# Fitting an antibody to a lysine-rimmed patch of UvrC

How do you grip a greasy patch bordered by charges and an open strand edge? The patch calls for nonpolar side chains, the strand for backbone hydrogen bonds, and the charges for partners that can compete with water. That is the problem posed by this site on the GIY-YIG domain of UvrABC system protein C from Christiangramia forsetii.

Target sequence: NSPGVYQYFDKNGKILYVGKAKNLKKRVTSYFNKNHDSHRIGVMVKKICEIKHIVVASETDALLLENNLIKKHQPRFNV

Starting antibody Fv: VH: QVQLVQSGAEVKKPGASVKVSCKASGYTFAFHFMHWVRQAPGQGLEWMGYILPSLDIIKYNEKFKGKATMTSDTSASTAYMELSSLRSDDTAVYYCARQRSIISPFAYWGQGTTVTVSS VL: DIVMTQSPSTLSASVGDRVTITCKASQSIGDDLAWYQQKPGKAPKLLISDASTLESGVPSRFSGSGSGTEFTLTISSLQPDDFATYFCQQYYTDHLTFGQGTKLEIK

The two are predicted to dock like this:
Amino acid sequence: NSPGVYQYFDKNGKILYVGKAKNLKKRVTSYFNKNHDSHRIGVMVKKICEIKHIVVASETDALLLENNLIKKHQPRFNV
Amino acid sequence: QVQLVQSGAEVKKPGASVKVSCKASGYTFAFHFMHWVRQAPGQGLEWMGYILPSLDIIKYNEKFKGKATMTSDTSASTAYMELSSLRSDDTAVYYCARQRSIISPFAYWGQGTTVTVSS
Amino acid sequence: DIVMTQSPSTLSASVGDRVTITCKASQSIGDDLAWYQQKPGKAPKLLISDASTLESGVPSRFSGSGSGTEFTLTISSLQPDDFATYFCQQYYTDHLTFGQGTKLEIK
């Protein structure tokens, strides 16, 4: 229920994906329903072992942080 | 080495409550889902729900909504399950369990906590 | 909810026998199926993941097969240590369900 950035990691601690959300709980929860329309997302979800997040003050801050973390880590499942 | 160590056996009267603990070690407790599984005497396994401590994401099997309350204490690396308004049919072994990855089977199990509800 | 139905409920067999336990899902679950062994007073032990992947330390006489809705656990040559109850479990959705169990007894 807070805006922020979430990060998915595999069993070896390697970052898989960085995303942003207006509501972190709702967004992260949605990944763990049944199979997704995207086969690529389905493959990613099967690899997730750890879920970390960072709460921020605003959606603008979430966007900026997401962009910075994507550039820094170049996660496999981000475009 | 992942270990899940549960609290000891409990004997309770109908109408009481009980809080079972599951202390985790060997991994970062807050970032992994913890599940609870029940097994009544001589019966099969029933999934009760899960909690992700970092985001306080909780899902209950509908059968156990209102009966079970899952919480955690990340500073103690401990998950809890409280059972309220105990009845004799709540008598069971209660396990905590963790998947290896999120969409995977339970690779790690606690030793189980026997809760006996008798008058 | 995805219902998992095991057969048989009880299986009597002798040491050295080949035994097969089946598990049927009420809808397709791909290969998101596990098998567990449980002995009295003990927590379940994971044997097989992803329908057919043998867990580390599990004897090679155990094997799993199947996909979609029908799955089997096979023990190729039954040993005394294998008399236990066996459960299948789907993890296709985040509402996890188990089969009702198959008790493997000595004949």
């Amino acid at each position: 229920n807070s805006p922020g950035v979430y990060q998915y990691f595999d069993k070896n601690g390697k970052i898989l994906y960085v995303g942003k959300a207006k509501n972190l709980k709702k967004r992260v929860t949605s990944y763990f329903n049944k199979n997704h329309d995207s086969h690529r997302i389905g493959v990613m979800v099967k690899k997730i072992c750890e879920i970390k997040h960072i709460v921020v003050a605003s959606e603008t801050d979430a966007l900026l942080l997401e962009n910075n973390l994507i550039k820094k880590h170049q996660p496999r499942f981000n475009v | 080495q992942v270990q899940l160590v549960q609290s000891g056996a409990e004997v309770k009267k109908p109408g009481a409550s009980v809080k079972v603990s599951c202390k985790a070690s060997g991994y970062t407790f807050a970032f992994h889902f913890m599940h609870w599984v029940r097994q009544a005497p001589g019966q099969g396994l029933e999934w009760m729900g899960y909690i992700l401590p970092s985001l306080d994401i909780i899902k209950y099997n509908e059968k156990f909504k209102g009966k079970a309350t899952m919480t955690s204490d990340t500073s103690a690396s401990t998950a809890y399950m409280e059972l309220s308004s105990l009845r004799s049919d709540d008598t069971a072994v209660y396990y905590c369990a963790r998947q290896r990855s999120i969409i995977s089977p339970f690779a790690y199990w606690g030793q189980g906590t026997t809760v006996t509800v008798s008058s | 909810d995805i219902v998992m139905t095991q057969s048989p409920s009880t299986l009597s067999a002798s040491v050295g026998d080949r035994v097969t336990i089946t598990c049927k899902a009420s809808q397709s679950i791909g290969d998101d199926l596990a098998w567990y062994q449980q002995k009295p007073g003990k927590a379940p032990k994971l044997l097989i993941s992803d329908a057919s992947t043998l867990e580390s330390g599990v004897p090679s006489r155990f094997s799993g097969s199947g996909s979609g809705t029908e799955f089997t656990l096979t023990i190729s040559s039954l040993q005394p240590d294998d008399f236990a109850t066996y459960f299948c479990q789907q993890y296709y959705t985040d509402h996890l369900t188990f089969g009702q169990g198959t008790k493997l007894e000595i004949k």

Every structure and outcome here is a computed prediction, with no measured affinity behind it. Binder residues carry H: for the heavy chain or L: for the light chain, and target residues have no prefix. Numbering is sequential along each chain.

In the starting model, H:Phe31 and H:Ile102 pair their backbones with Ile51 and Ile48, respectively. CDR-H2 covers the helix around Val28, while H:Asp56 forms a salt bridge with Lys25 and L:Asp32 with Lys46. Each variant is made from, and compared with, the best design so far, called the parent.

## 1. Does L:Y92D compromise recognition of the target?

Prediction: Yes, recognition is compromised.

In CDR-L3, L:Tyr92 lies against Asn35 and hydrogen-bonds to it. The shorter aspartate hardly reaches that residue, which probably accounts for the loss. The starting design remains the parent.

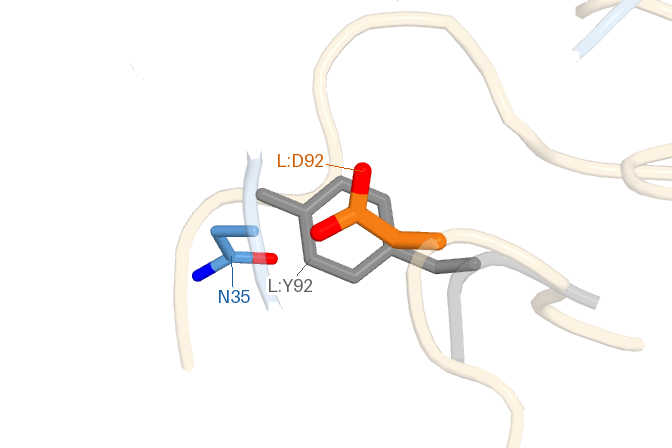
L:Y92D beside Asn35, with the old side chain in gray, the new one in orange and the target's residues in blue. Dashes in these pictures mark polar contacts in a single prediction; the discussion ignores those that don't recur across predictions.

## 2. Gain, loss or no change from H:L55S?

Prediction: No real change.

H:Leu55 in CDR-H2 nestles against Leu24, Val28 and His53, whereas serine only grazes His53. H:Ile57 picks up Leu24 and the H:Ile58 backbone bonds to Lys25, which may offset this loss and others in CDR-H1. The parent keeps leucine.

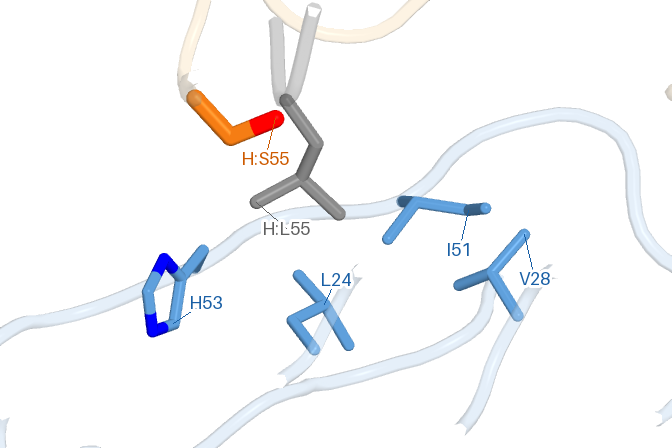
H:L55S with target residues Leu24, Val28, Ile51 and His53.

## 3. Is the L:D32E variant worse at binding the target than the parent?

Prediction: Yes, it is worse.

L:Asp32 in CDR-L1 forms a salt bridge with Lys46. Glutamate keeps the charge and adds a methylene, but the model cannot place it reliably. The bridge may depend on the shorter reach, though the uncertain geometry leaves that open. Aspartate stays.

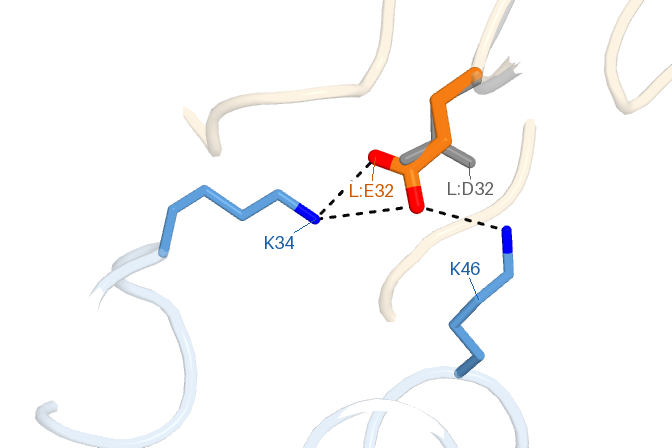
L:D32E with target residues Lys34 and Lys46.

## 4. Does H:F33P+H:S101G bind less or more avidly than the parent?

Prediction: About equally avidly.

In CDR-H1, H:Phe33 touches Phe32 and Ile51, while proline keeps only Phe32. In CDR-H3, glycine gives up the hydrogen bond from H:Ser101 to the Lys46 backbone. Elsewhere, H:Tyr50 meets Phe32 and H:Leu52 leaves Ile51. Gains and losses may cancel, and neither edit is carried forward from this variant.

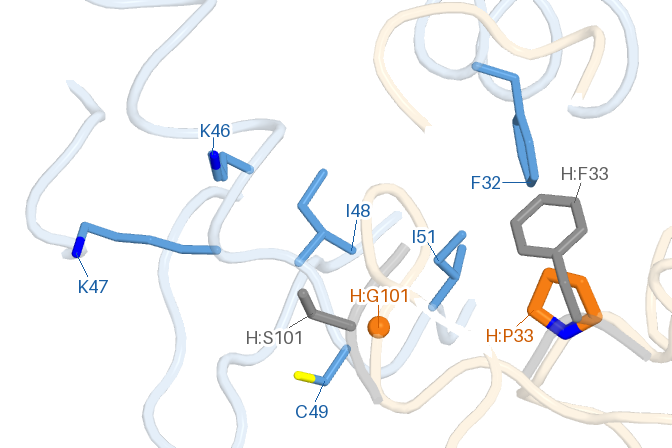
H:F33P+H:S101G with target residues Phe32, Lys46 through Cys49, and Ile51.

## 5. Does H:H32R+H:D56N strengthen or weaken the complex?

Prediction: It strengthens it greatly.

H:His32 in CDR-H1 hydrogen-bonds to Glu50 and the Cys49 backbone. Arginine still rests against both residues but replaces those bonds with a salt bridge to Glu50. Unlike histidine, it is reliably positive, a natural match for a carboxylate.

In CDR-H2, asparagine gives up the H:Asp56 salt bridge and backbone hydrogen bond to Lys25. This variant alone cannot divide the credit between the edits. Both enter the new parent.

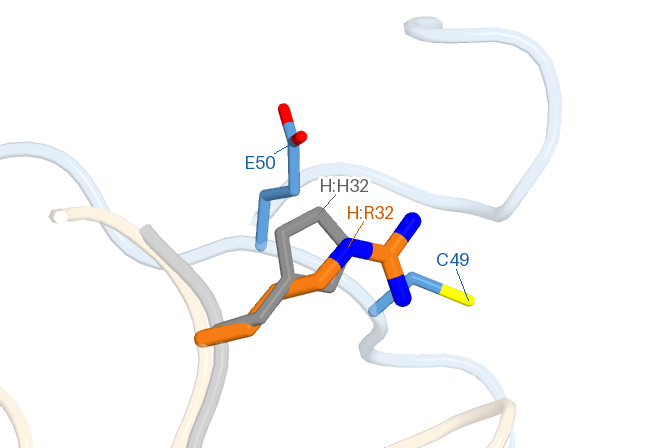
The H:H32R edit with target residues Cys49 and Glu50.

## 6. What's the likely effect of H:N56Q?

Prediction: Likely no real change.

H:Asn56 only brushes Lys25, while glutamine makes a backbone hydrogen bond to it. The light chain gains contacts with Lys34 and loses others with Phe32 and Asn33. The longer amide seems to offer no net advantage, so asparagine stays.

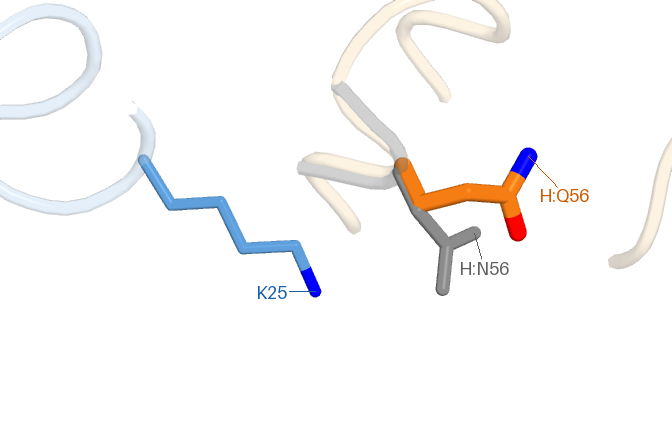
H:N56Q with target residue Lys25.

## 7. Does H:F33P compromise recognition of the target?

Prediction: No, recognition improves.

In this parent, H:Phe33 leans on Ile51. Proline sits against Phe32 instead, and H:Tyr50 joins it there, although CDR-H3 loses some packing. The compact ring may make room for the tyrosine while stiffening CDR-H1.

Variant 4 includes the same edit without a gain, but it also carries H:S101G and has a different parent, and either could matter. H:F33P now joins the parent.

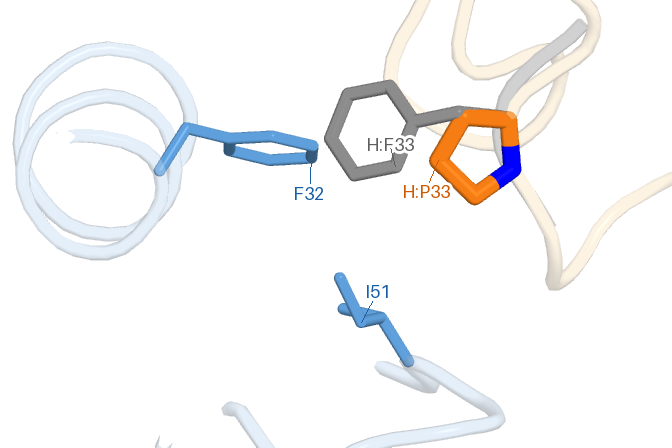
H:F33P with target residues Phe32 and Ile51.

## 8. Gain, loss or no change from H:F31N+H:N56D?

Prediction: No appreciable change.

H:Phe31 in CDR-H1 lies along Glu50, Ile51 and Lys52. Asparagine keeps the backbone pairing with Ile51, loses Lys52 and hydrogen-bonds to Glu50. Next door, H:Arg32 trades its salt bridge for a bond to the Cys49 backbone.

H:Asp56 makes the same backbone bond to Lys25 that H:Asn56 makes in this parent, without recovering its original salt bridge. Neither edit is kept.

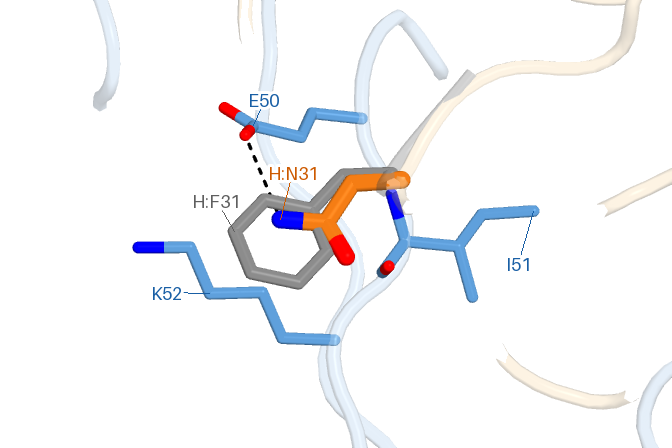
The H:F31N edit with target residues Glu50, Ile51 and Lys52.

## 9. Is the H:F31W variant worse at binding the target than the parent?

Prediction: Yes, it is worse.

Tryptophan retains the backbone bond to Ile51 and still touches Glu50 and Lys52, but no longer packs against Ile51. H:Ile102 also leaves Ile51, and H:Ile57 leaves Lys25. The larger ring may disturb how the loops sit, despite new CDR-H3 contacts elsewhere. Phenylalanine stays.

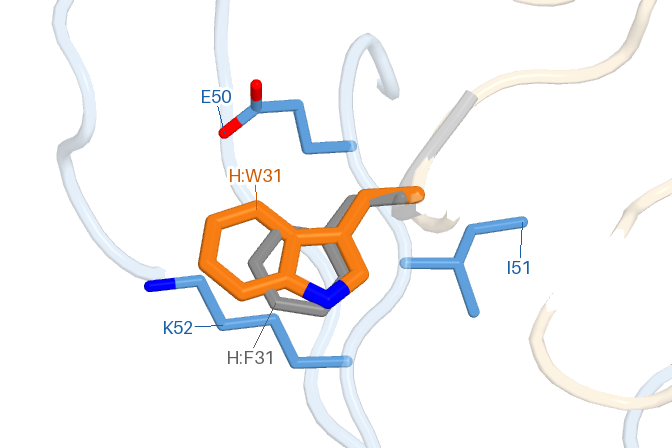
H:F31W with target residues Glu50, Ile51 and Lys52.

## 10. Does H:F31N alone bind less or more avidly than the parent?

Prediction: About equally avidly.

As in variant 8, asparagine preserves the backbone pairing and bonds to Glu50, while H:Arg32 switches from Glu50 to the Cys49 backbone. These polar contacts appear to stand in for the lost ring and salt bridge. The similar outcomes also suggest that aspartate versus asparagine matters little at H:56. The parent is unchanged.

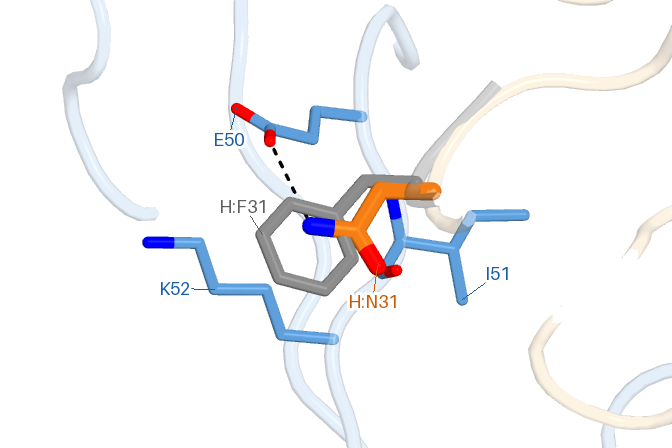
H:F31N with target residues Glu50, Ile51 and Lys52.

## 11. Does H:F31S strengthen or weaken the complex?

Prediction: It does neither.

Serine also hydrogen-bonds to Glu50 and keeps the backbone link to Ile51, and H:Arg32 again swaps its salt bridge for the Cys49 backbone. An aromatic ring looks optional here when a small polar side chain can engage the strand. The edit is not adopted.

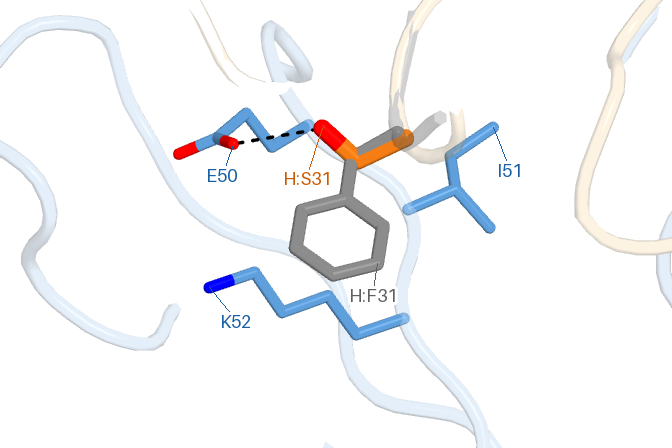
H:F31S with target residues Glu50, Ile51 and Lys52.

## 12. What's the likely effect of L:Y92D on the current parent?

Prediction: Likely no real change.

The hydrogen bond from L:Tyr92 to Asn35 disappears, but this time aspartate finds a salt bridge with Lys34. That compensation, absent in variant 1, may explain why the same edit fares differently in this background. Tyrosine stays.

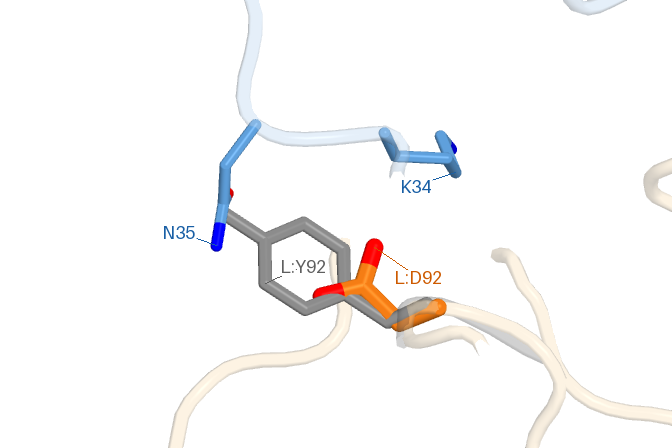
L:Y92D with target residues Lys34 and Asn35.

## 13. Does H:Y50L+L:D31Q compromise recognition of the target?

Prediction: Yes, recognition is compromised.

H:Tyr50 in CDR-H2 presses against Phe32, and L:Asp31 in CDR-L1 skims Lys46. Neither replacement keeps a consistent hold on the target, although H:Leu52 and H:Ile57 move onto Phe32. The cost could come from lost aromatic packing, less negative charge near the lysine, or both. The pair is dropped.

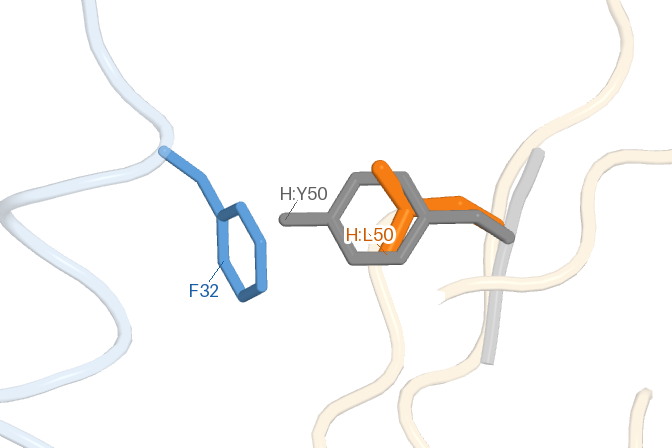
The H:Y50L edit with target residue Phe32.

## 14. Gain, loss or no change from H:F31N+H:R32H?

Prediction: A large loss.

H:Asn31 makes its familiar bonds to Glu50 and Ile51. Histidine bonds to the Cys49 backbone and touches Glu50 without a salt bridge. Since H:F31N alone is neutral in variant 10, the damage points to H:R32H.

Yet variant 10 lacks the salt bridge too, so that contact cannot be the whole explanation. Arginine's charge or reach may help in ways the contacts do not show. The parent stands.

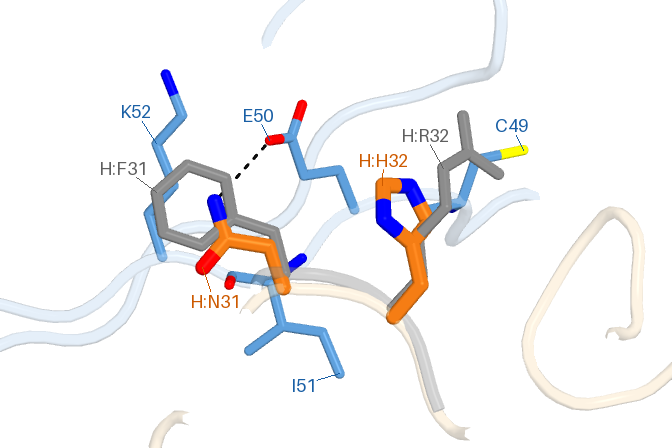
H:F31N+H:R32H with target residues Cys49, Glu50, Ile51 and Lys52.

## 15. Is the H:I103Q variant worse at binding the target than the parent?

Prediction: No, it is slightly better.

H:Ile103 in CDR-H3 touches Lys34 and Val45. Glutamine lies against Lys46 instead, while H:Ile102 gains Val45 and releases Ile51. A polar side chain may suit this lysine-rich rim a little better, though it makes no new hydrogen bond. H:I103Q joins the parent.

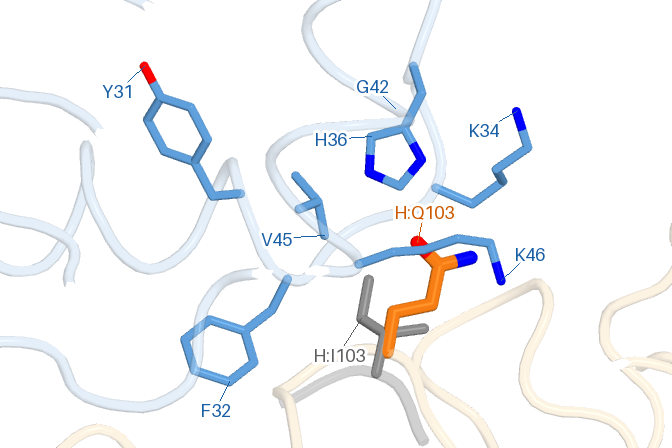
H:I103Q with nearby target residues, including Lys34, Val45 and Lys46.

## 16. Does H:I102M bind less or more avidly than the parent?

Prediction: Less avidly.

Like H:Ile102, methionine contacts Phe32, Val45 and Ile48 and pairs its backbone with Ile48. New hydrogen bonds even appear elsewhere, so the contacts do not explain the loss. Flexible methionine may simply cost more to hold still in CDR-H3 than branched isoleucine. Isoleucine stays.

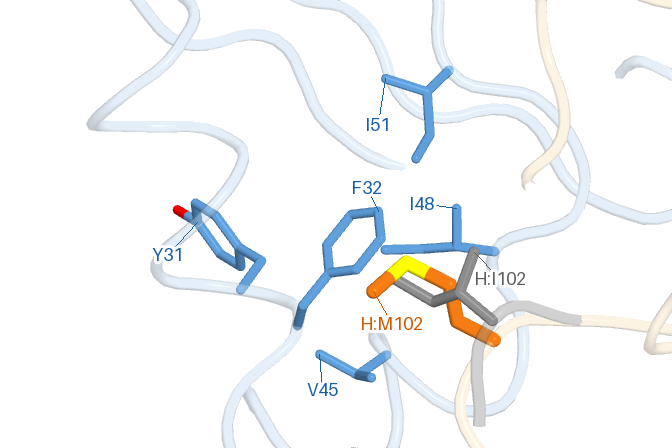
H:I102M with target residues Tyr31, Phe32, Val45, Ile48 and Ile51.

## What this target wants from a binder

The best design is variant 15, carrying H:H32R+H:F33P+H:D56N+H:I103Q. It is predicted to be far better than the start, and its interface is modelled with confidence.

Final sequence: VH: QVQLVQSGAEVKKPGASVKVSCKASGYTFAFRPMHWVRQAPGQGLEWMGYILPSLNIIKYNEKFKGKATMTSDTSASTAYMELSSLRSDDTAVYYCARQRSIQSPFAYWGQGTTVTVSS VL: DIVMTQSPSTLSASVGDRVTITCKASQSIGDDLAWYQQKPGKAPKLLISDASTLESGVPSRFSGSGSGTEFTLTISSLQPDDFATYFCQQYYTDHLTFGQGTKLEIK

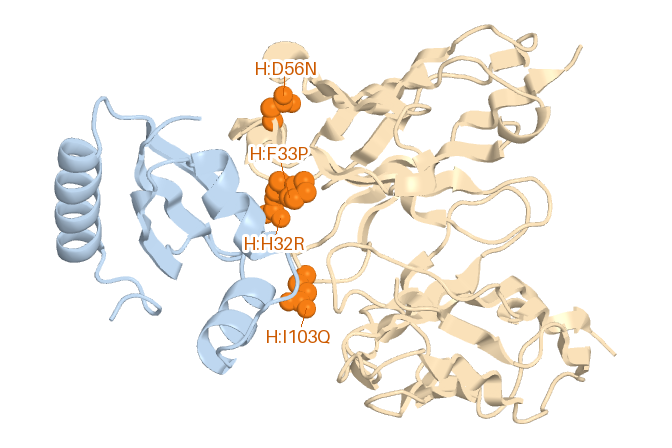
The final complex, with the target in pale blue, the binder in pale orange and side chains that differ from the start as orange spheres.

Along the target's strand, the predictions most clearly favor arginine at H:32, beside Cys49 and Glu50. H:31 pairs with the Ile51 backbone and accepts phenylalanine, asparagine or serine. Around Phe32, they favor compact nonpolar packing from proline at H:33 and isoleucine at H:102, probably helped by tyrosine at H:50.

At the rim, they favor a short acid at L:32 facing Lys46 and, slightly, glutamine at H:103. H:55 and H:56 look tolerant of the substitutions tried. Tyrosine is the safer choice at L:92, where the effect of aspartate depends on the parent.

The predictions argue against histidine at H:32, tryptophan at H:31, methionine at H:102, glutamate at L:32 and the H:Y50L+L:D31Q pair. Several of these look conservative on paper, which suggests that this site is as selective about side-chain length and shape as it is about chemical class.